Student: The target is thioredoxin-like protein CXXS1 from Poaceae: MEIQQQKGVGNSKVVKVEKEESWDLFVNQASNEGHPVVAHFGASWCVTSLSMNYKFEELAQTHPEILFLYVDVDDVQSVSSKLGVKAMPTFFLIKDKEVVNKIVGANPDEVKKMVDASAESFGVTAPPDIVVE

The starting minibinder is: QPPPRPTSAGRIAQGEEGRKAIFELVKEVDSIEEEEELLRIVEEREEEFKRNSGYDPKDVAEFFRQLRDFLIMQFRSNQ

Tutor: Every structure and binding effect here comes from computed predictions, not from measurement.

Student: I'm deciding whether to order I22Y+Q66V+Q74M+S77H. Does it bind better or worse than the starting baseline?

Tutor: Far worse; predicted binding drops, and the binder has no reliable placement. Its I22 originally lies against target V47, L50 and S51, while Q66, Q74 and S77 meet target V47, P108 and D109, respectively. Tyrosine may be too bulky at 22, but any of the edits could contribute.

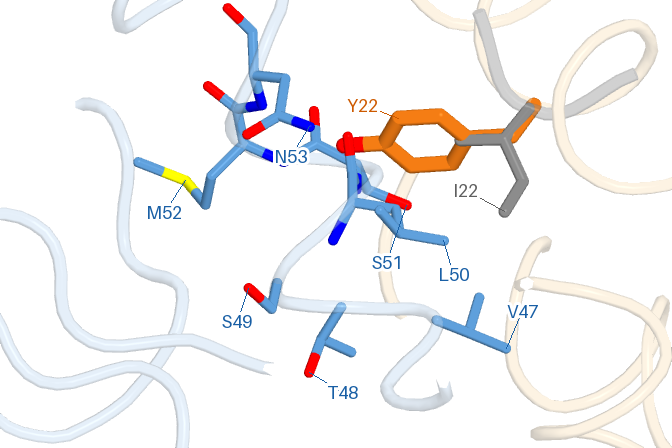
I22Y is overlaid on the earlier pose near target V47, L50 and S51, with the old side chain gray, the new one orange and target residues blue. Each close-up shows one of several predicted models, with close polar atoms joined by dashes; the text goes by what most predictions agree on, which may be fewer bonds.

Student: How do you rate K27F+D30S?

Tutor: Very harmful, the prediction says. Binder K27 and D30, in helix 2, both rest against target Y54, and neither replacement keeps a steady contact. Removing the negative charge near target E58 apparently cannot make up for that.

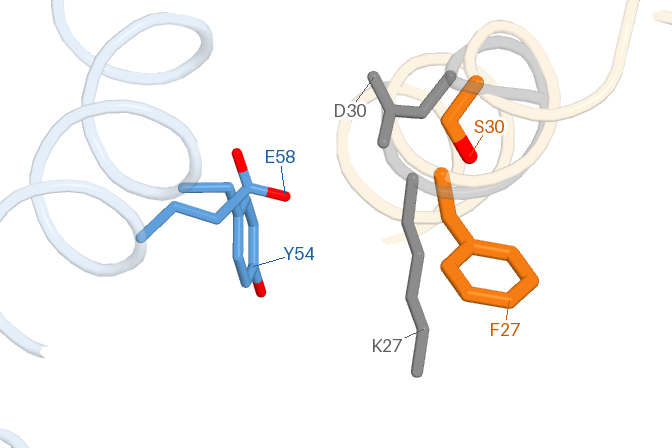
K27F+D30S is shown with target Y54 and E58.

Student: Does Q1T+P2R+F23R+F70L reduce affinity?

Tutor: Yes, predicted affinity falls sharply, leaving no dependable complex. In the baseline, binder Q1 hydrogen-bonds to target Q77, which P2 grazes, and binder F23 meets target Y54. Binder F70, in helix 4, spans target S51, M52, A106 and P108. Several patches change together, so the cause stays open.

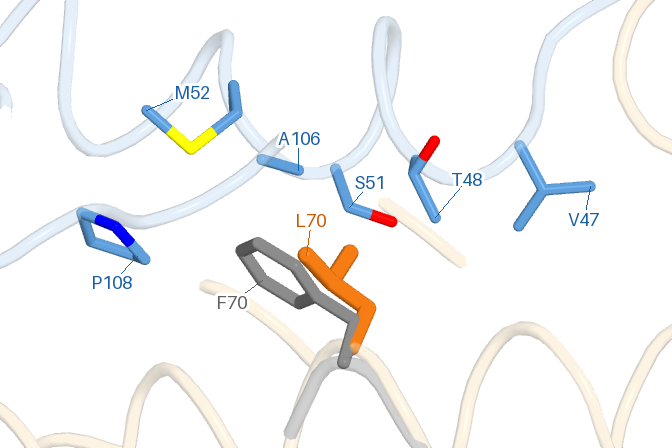
F70L is overlaid on the earlier pose near target S51, M52, A106 and P108.

Student: Does Q14E+M73V bind better or worse than the baseline?

Tutor: Better; predicted binding improves, and this becomes the baseline. In helix 1, binder E14 keeps glutamine's hydrogen bond to target S44 and its contact with W45, adding a charge at the same length. Binder V73 only skims target A106 and P108, whereas methionine lies against A106 and N107. Binder P4 gains target W45, while binder D30 and Q74 loosen from target Y54 and P108. These contacts don't readily explain the gain.

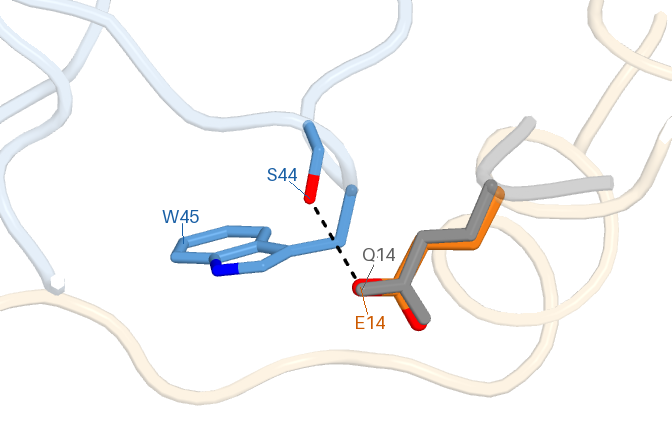
Q14E is shown with target S44 and W45.

Student: Rate P4M+F70V as a change to binding.

Tutor: Neutral, by prediction, so the baseline stays. Binder M4 only brushes target W45. The smaller V70 keeps target S51 and picks up T48, but gives up M52, A106 and P108. New contacts may compensate: binder L67 reaches target V47, and binder Q74 meets target P108 and hydrogen-bonds to S51.

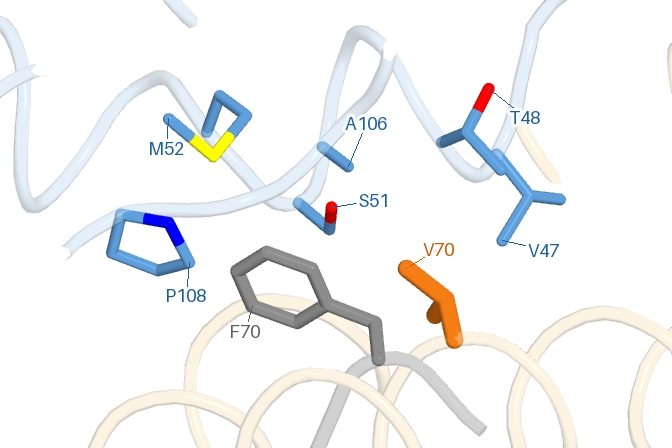
F70V is shown with target T48, S51, M52, A106 and P108.

Student: Does P4Y+E14Q+F23E+D69E lower affinity?

Tutor: Yes, computed affinity is far lower. Yet binder Y4 keeps target W45, adds V73 and M88, and hydrogen-bonds to the target backbone at V85 and K86. Binder Q14 retains glutamate's contacts, positions 23 and 69 have no steady contact before or after, and binder S77 loses target D109. The contacts leave so large a drop unexplained.

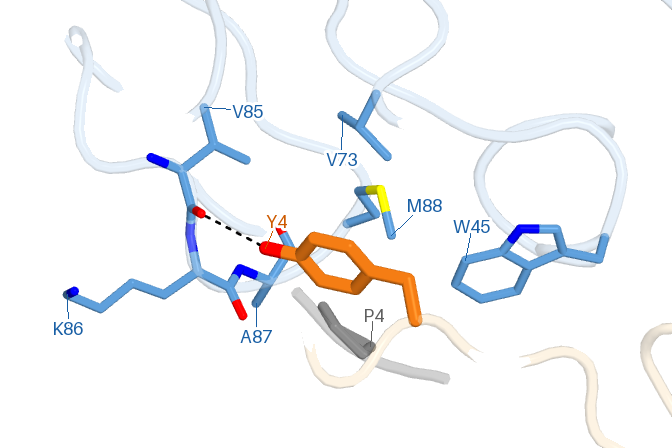
P4Y is shown with target W45, V73, V85, K86 and M88.

Student: Would A13L+Q66K be a better or worse one to order?

Tutor: Much worse; predicted binding drops, with no trustworthy arrangement of the chains. Binder A13 sits just within reach of target S44, W45, V47 and L50, so leucine may not fit. Binder Q66 leans on target V47, a nonpolar partner with nothing to offer lysine's charge.

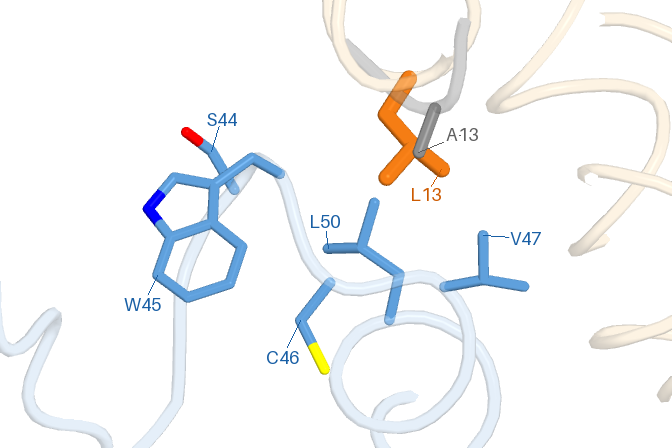
A13L is shown with target S44, W45, V47 and L50.

Student: What's your rating of G10F+A13S+I22F+F63I?

Tutor: Very harmful in the prediction, and the binder shifts. Its position 10 grazes target V47 instead of W45, S13 hydrogen-bonds to the backbone of target S44, F22 loses target S51, and I63 keeps target V47. Binder R5 gains target W45 and a salt bridge to target D74, but binder P4, V26 and S77 lose target W45, S51 and D109. The added rings may push the helices out of register.

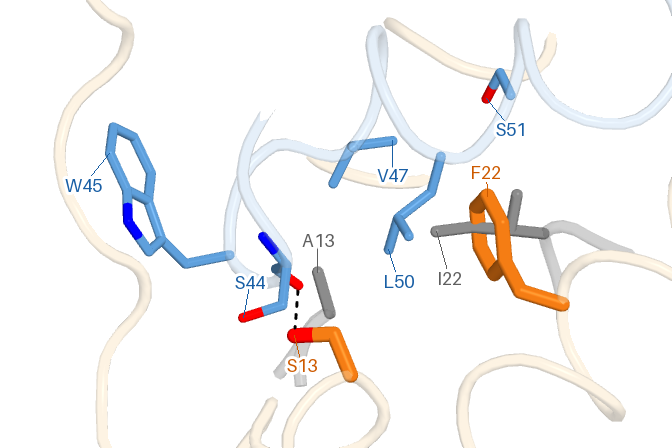
I22F+A13S is shown with target S44, V47, L50 and S51.

Student: Does A13L+E14F+I22M+F70S weaken binding?

Tutor: Yes, it is predicted to weaken greatly, and the binder's position becomes uncertain. Phenylalanine cannot make binder E14's hydrogen bond to target S44, and serine offers little of F70's nonpolar surface to target M52 and P108. The edits at 13 and 22 may also disturb the fit around target V47 and L50.

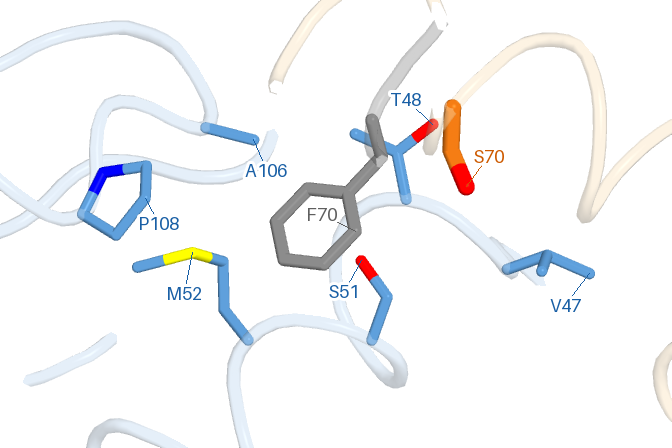
F70S is shown with target S51, M52, A106 and P108.

Student: Is V26F+F63H+F70Y+V73A better or worse than the baseline?

Tutor: Far worse; modelled binding drops and the binder moves. Its F26 trades target Y54 for L50, H63 hardly reaches target V47, and A73 has no steady partner. Binder Y70 hydrogen-bonds to target S51 but leaves M52, A106 and P108. Binder E14 loses its bond to target S44. New contacts, including a salt bridge from binder R5 to target D74, seem a poor exchange.

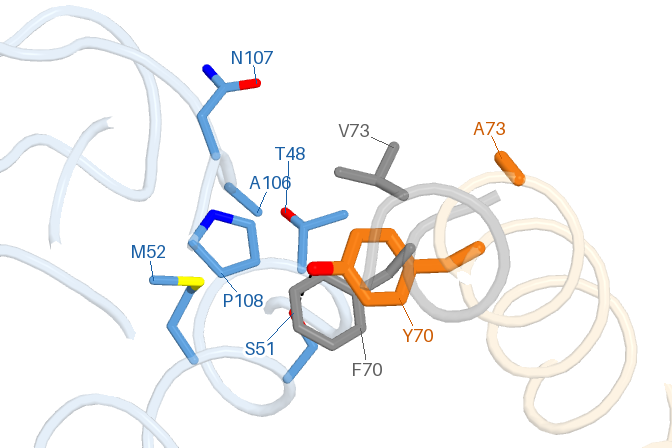
F70Y+V73A is shown with target S51, M52, A106 and P108.

Student: How would you rate R5Q+S77A?

Tutor: Strongly harmful, as computed. Binder position 5 loses a faint touch on target W45, while A77 still meets target D109. Losing arginine's charge or serine's hydroxyl might matter, but such small contact changes don't account for the result.

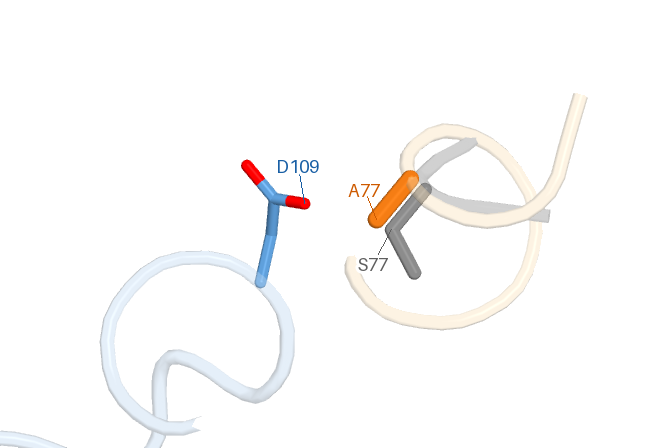
S77A is shown with target D109.

Student: Does P4H+R5P+G10D+Q66R reduce affinity?

Tutor: Yes, it reduces predicted affinity. Binder H4 keeps target W45, D10 touches that ring more than glycine does, and P5 loses arginine's light touch on it. Binder R66 stays against target V47, joined by binder L67. With the interface mostly preserved, there is no clear cause.

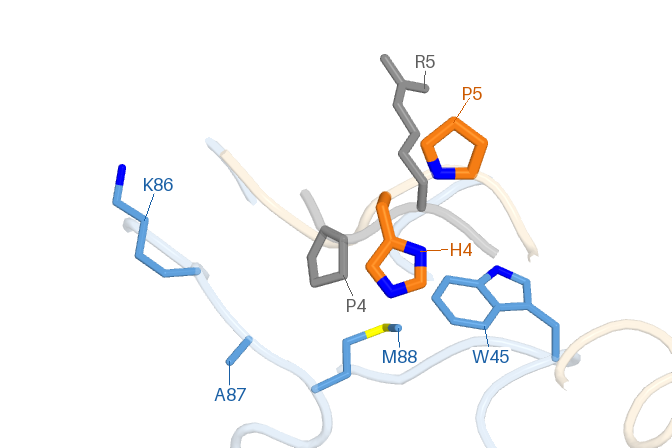
P4H+R5P is shown with target W45, K86, A87 and M88.

Student: If I order P6A+E14D+K27G+S77I, should I expect better or worse binding?

Tutor: Far worse; expected binding drops. Binder A6 loses proline's contact with target W45, and G27 scarcely reaches target Y54. Binder D14 still hydrogen-bonds to target S44, and I77 adds target P108 to D109. Uncovering the two aromatic residues may be costly, and glycine may also loosen helix 2.

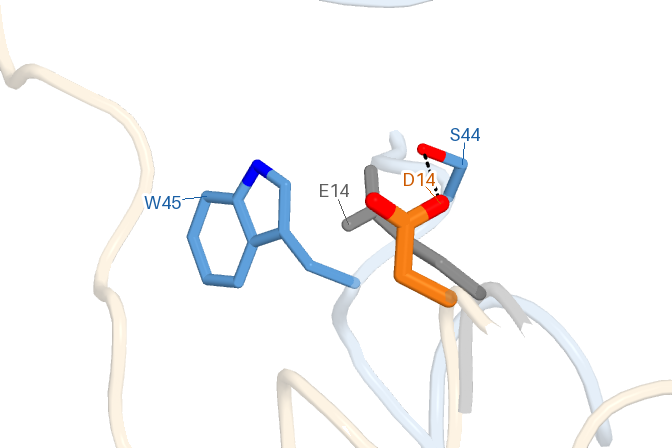
E14D is shown with target S44 and W45.

Student: Rate R5A+V26E for binding.

Tutor: Very harmful, going by a prediction that finds no convincing docking. Binder V26 normally nestles against target S51 and Y54, so glutamate there could bury an unpaired charge. Binder R5, which skims target W45, is also replaced and may share the blame.

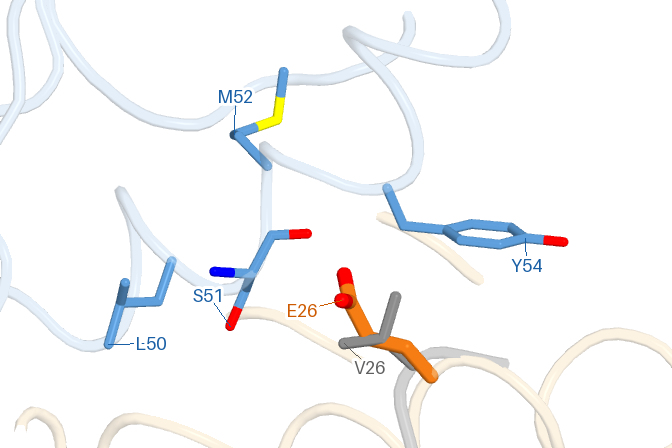
V26E is overlaid on the earlier pose near target S51 and Y54.

Student: Does P3F+G10Q+F23R+Q74D reduce affinity?

Tutor: No, it raises predicted affinity, and this variant becomes the baseline. Binder P3 has no steady partner, whereas F3 reaches from the loop into a largely nonpolar patch of target V73, V85, K86, A87 and M88. Binder Q10 settles against target W45 as P4 leaves it, and R23 engages target Y54, which the previous baseline's F23 doesn't hold. Binder D74 firms up a slight contact with target P108 and forms a salt bridge with target K55. Binder L67 and V73 also gain target V47 and N107. Each edit is a plausible contributor.

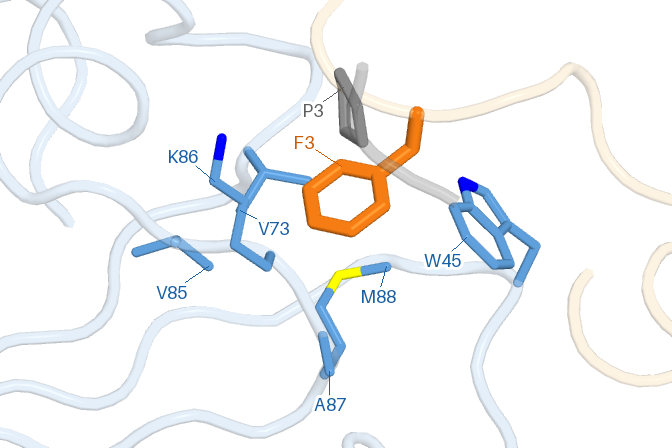
P3F is shown with target V73, V85, K86, A87 and M88.

Student: Does E14W+V26N+Q66I+F70S bind better or worse than that baseline?

Tutor: Far worse; predicted binding drops, and no clear bound position emerges. Tryptophan is much bulkier than binder E14 beside target S44 and W45, and I66 puts a branched side chain by target V47. Binder V26 and F70 both turn polar, probably weakening the nonpolar contacts around target S51.

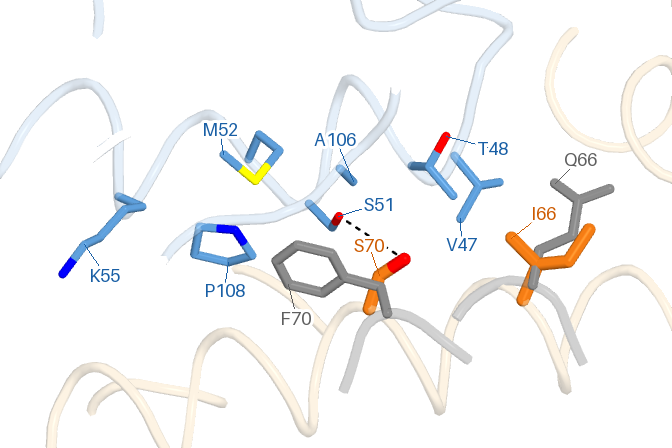
F70S+Q66I is shown with target V47, S51, M52, A106 and P108.

Student: How does F3M+D74E rate?

Tutor: Very harmful, as modelled. Binder M3 keeps target V73 and M88 but loses V85, K86 and A87, suggesting that a flexible chain covers this patch less well than a ring. Binder E74 retains target P108 and the salt bridge to K55, but no longer lies snugly against that lysine. Binder V73 also loses target N107. Either edit could be responsible.

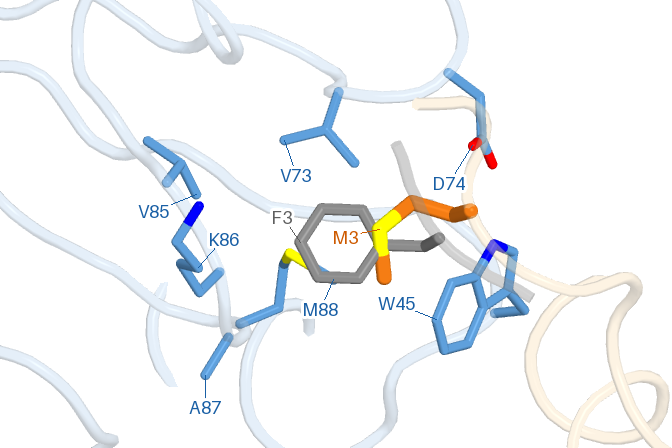
F3M is shown with target V73, V85, K86, A87 and M88.

Student: Does P2T+A13W+I22N+Q66L cost affinity?

Tutor: Yes, predicted affinity plunges, and the complex is too uncertain to read. Tryptophan at binder 13 may crowd target W45, while asparagine at 22 takes a hydrophobic partner from target V47 and L50. The edits to binder P2, near target Q77, and Q66, on target V47, can't be judged separately.

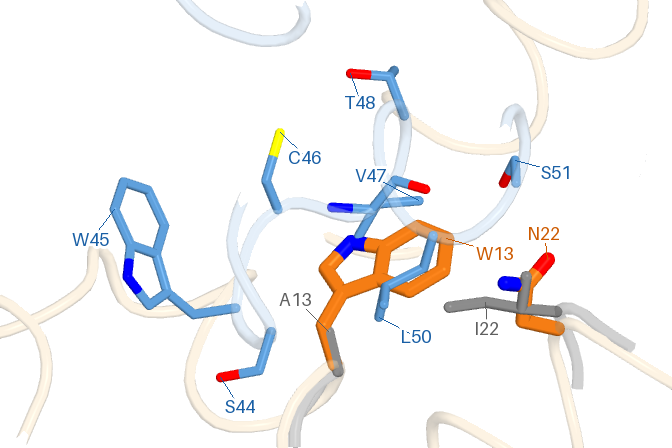
A13W+I22N is overlaid on the earlier pose near target W45, V47, L50 and S51.

Student: And F3P+V73I, better or worse?

Tutor: Worse; computed binding drops. Restoring binder P3 vacates the patch around target V85 and M88. Binder I73 only grazes target A106, N107 and P108, where valine rests on N107, and binder E14 sits less closely against target S44. This supports a role for F3, though the second edit prevents a clean test.

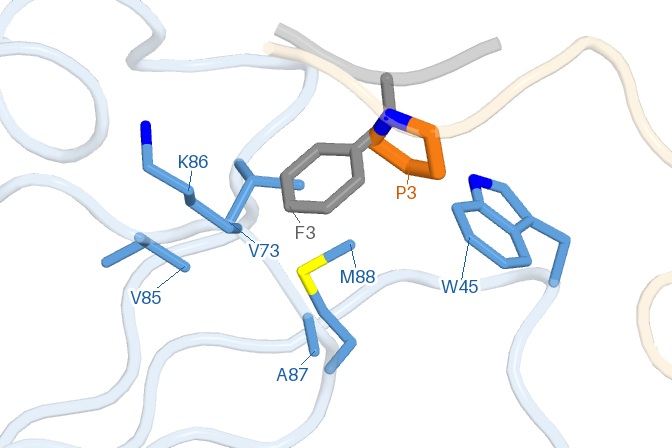
F3P is shown with target V73, V85, K86, A87 and M88.

Student: Which design comes out best overall?

Tutor: The one carrying P3F+G10Q+Q14E+F23R+M73V+Q74D, which has a confidently modelled interface and is predicted to bind far better than the start: QPFPRPTSAQRIAEGEEGRKAIRELVKEVDSIEEEEELLRIVEEREEEFKRNSGYDPKDVAEFFRQLRDFLIVDFRSNQ

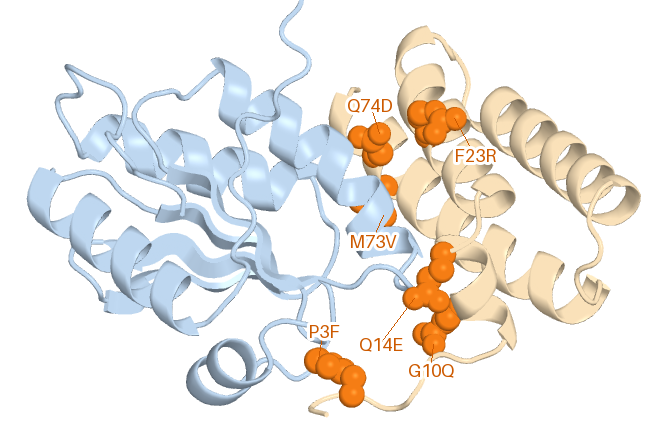
The final complex has the target in pale blue and the binder in pale orange, with side chains that differ from the start as orange spheres.

Student: What does this target want from a binder?

Tutor: The predictions favor covering its exposed nonpolar surfaces, though grouped edits make each preference an inference. At the binder's front end, that means phenylalanine at 3 for the patch around target V85 and M88. Binder P6, Q10 and a small A13 surround target W45, with E14 hydrogen-bonding to target S44.

In helix 2, they favor aliphatic I22 and V26 over target V47, L50 and S51, and the long, basic R23 and K27 beside target Y54. In helix 4, binder F63, Q66 and L67 enclose target V47. Position 70 suits a nonpolar residue: phenylalanine bridges target M52 and P108, though valine is tolerated alongside P4M. Binder V73 meets target N107, the short, acidic D74 pairs with target K55, and S77 meets target D109.

The predictions argue against bulk at binder 13, rings or polar residues at 22 and 26, and serine at 70. They also caution against trusting a new hydrogen bond or salt bridge on its own, since several variants gain one and still have far weaker predicted binding.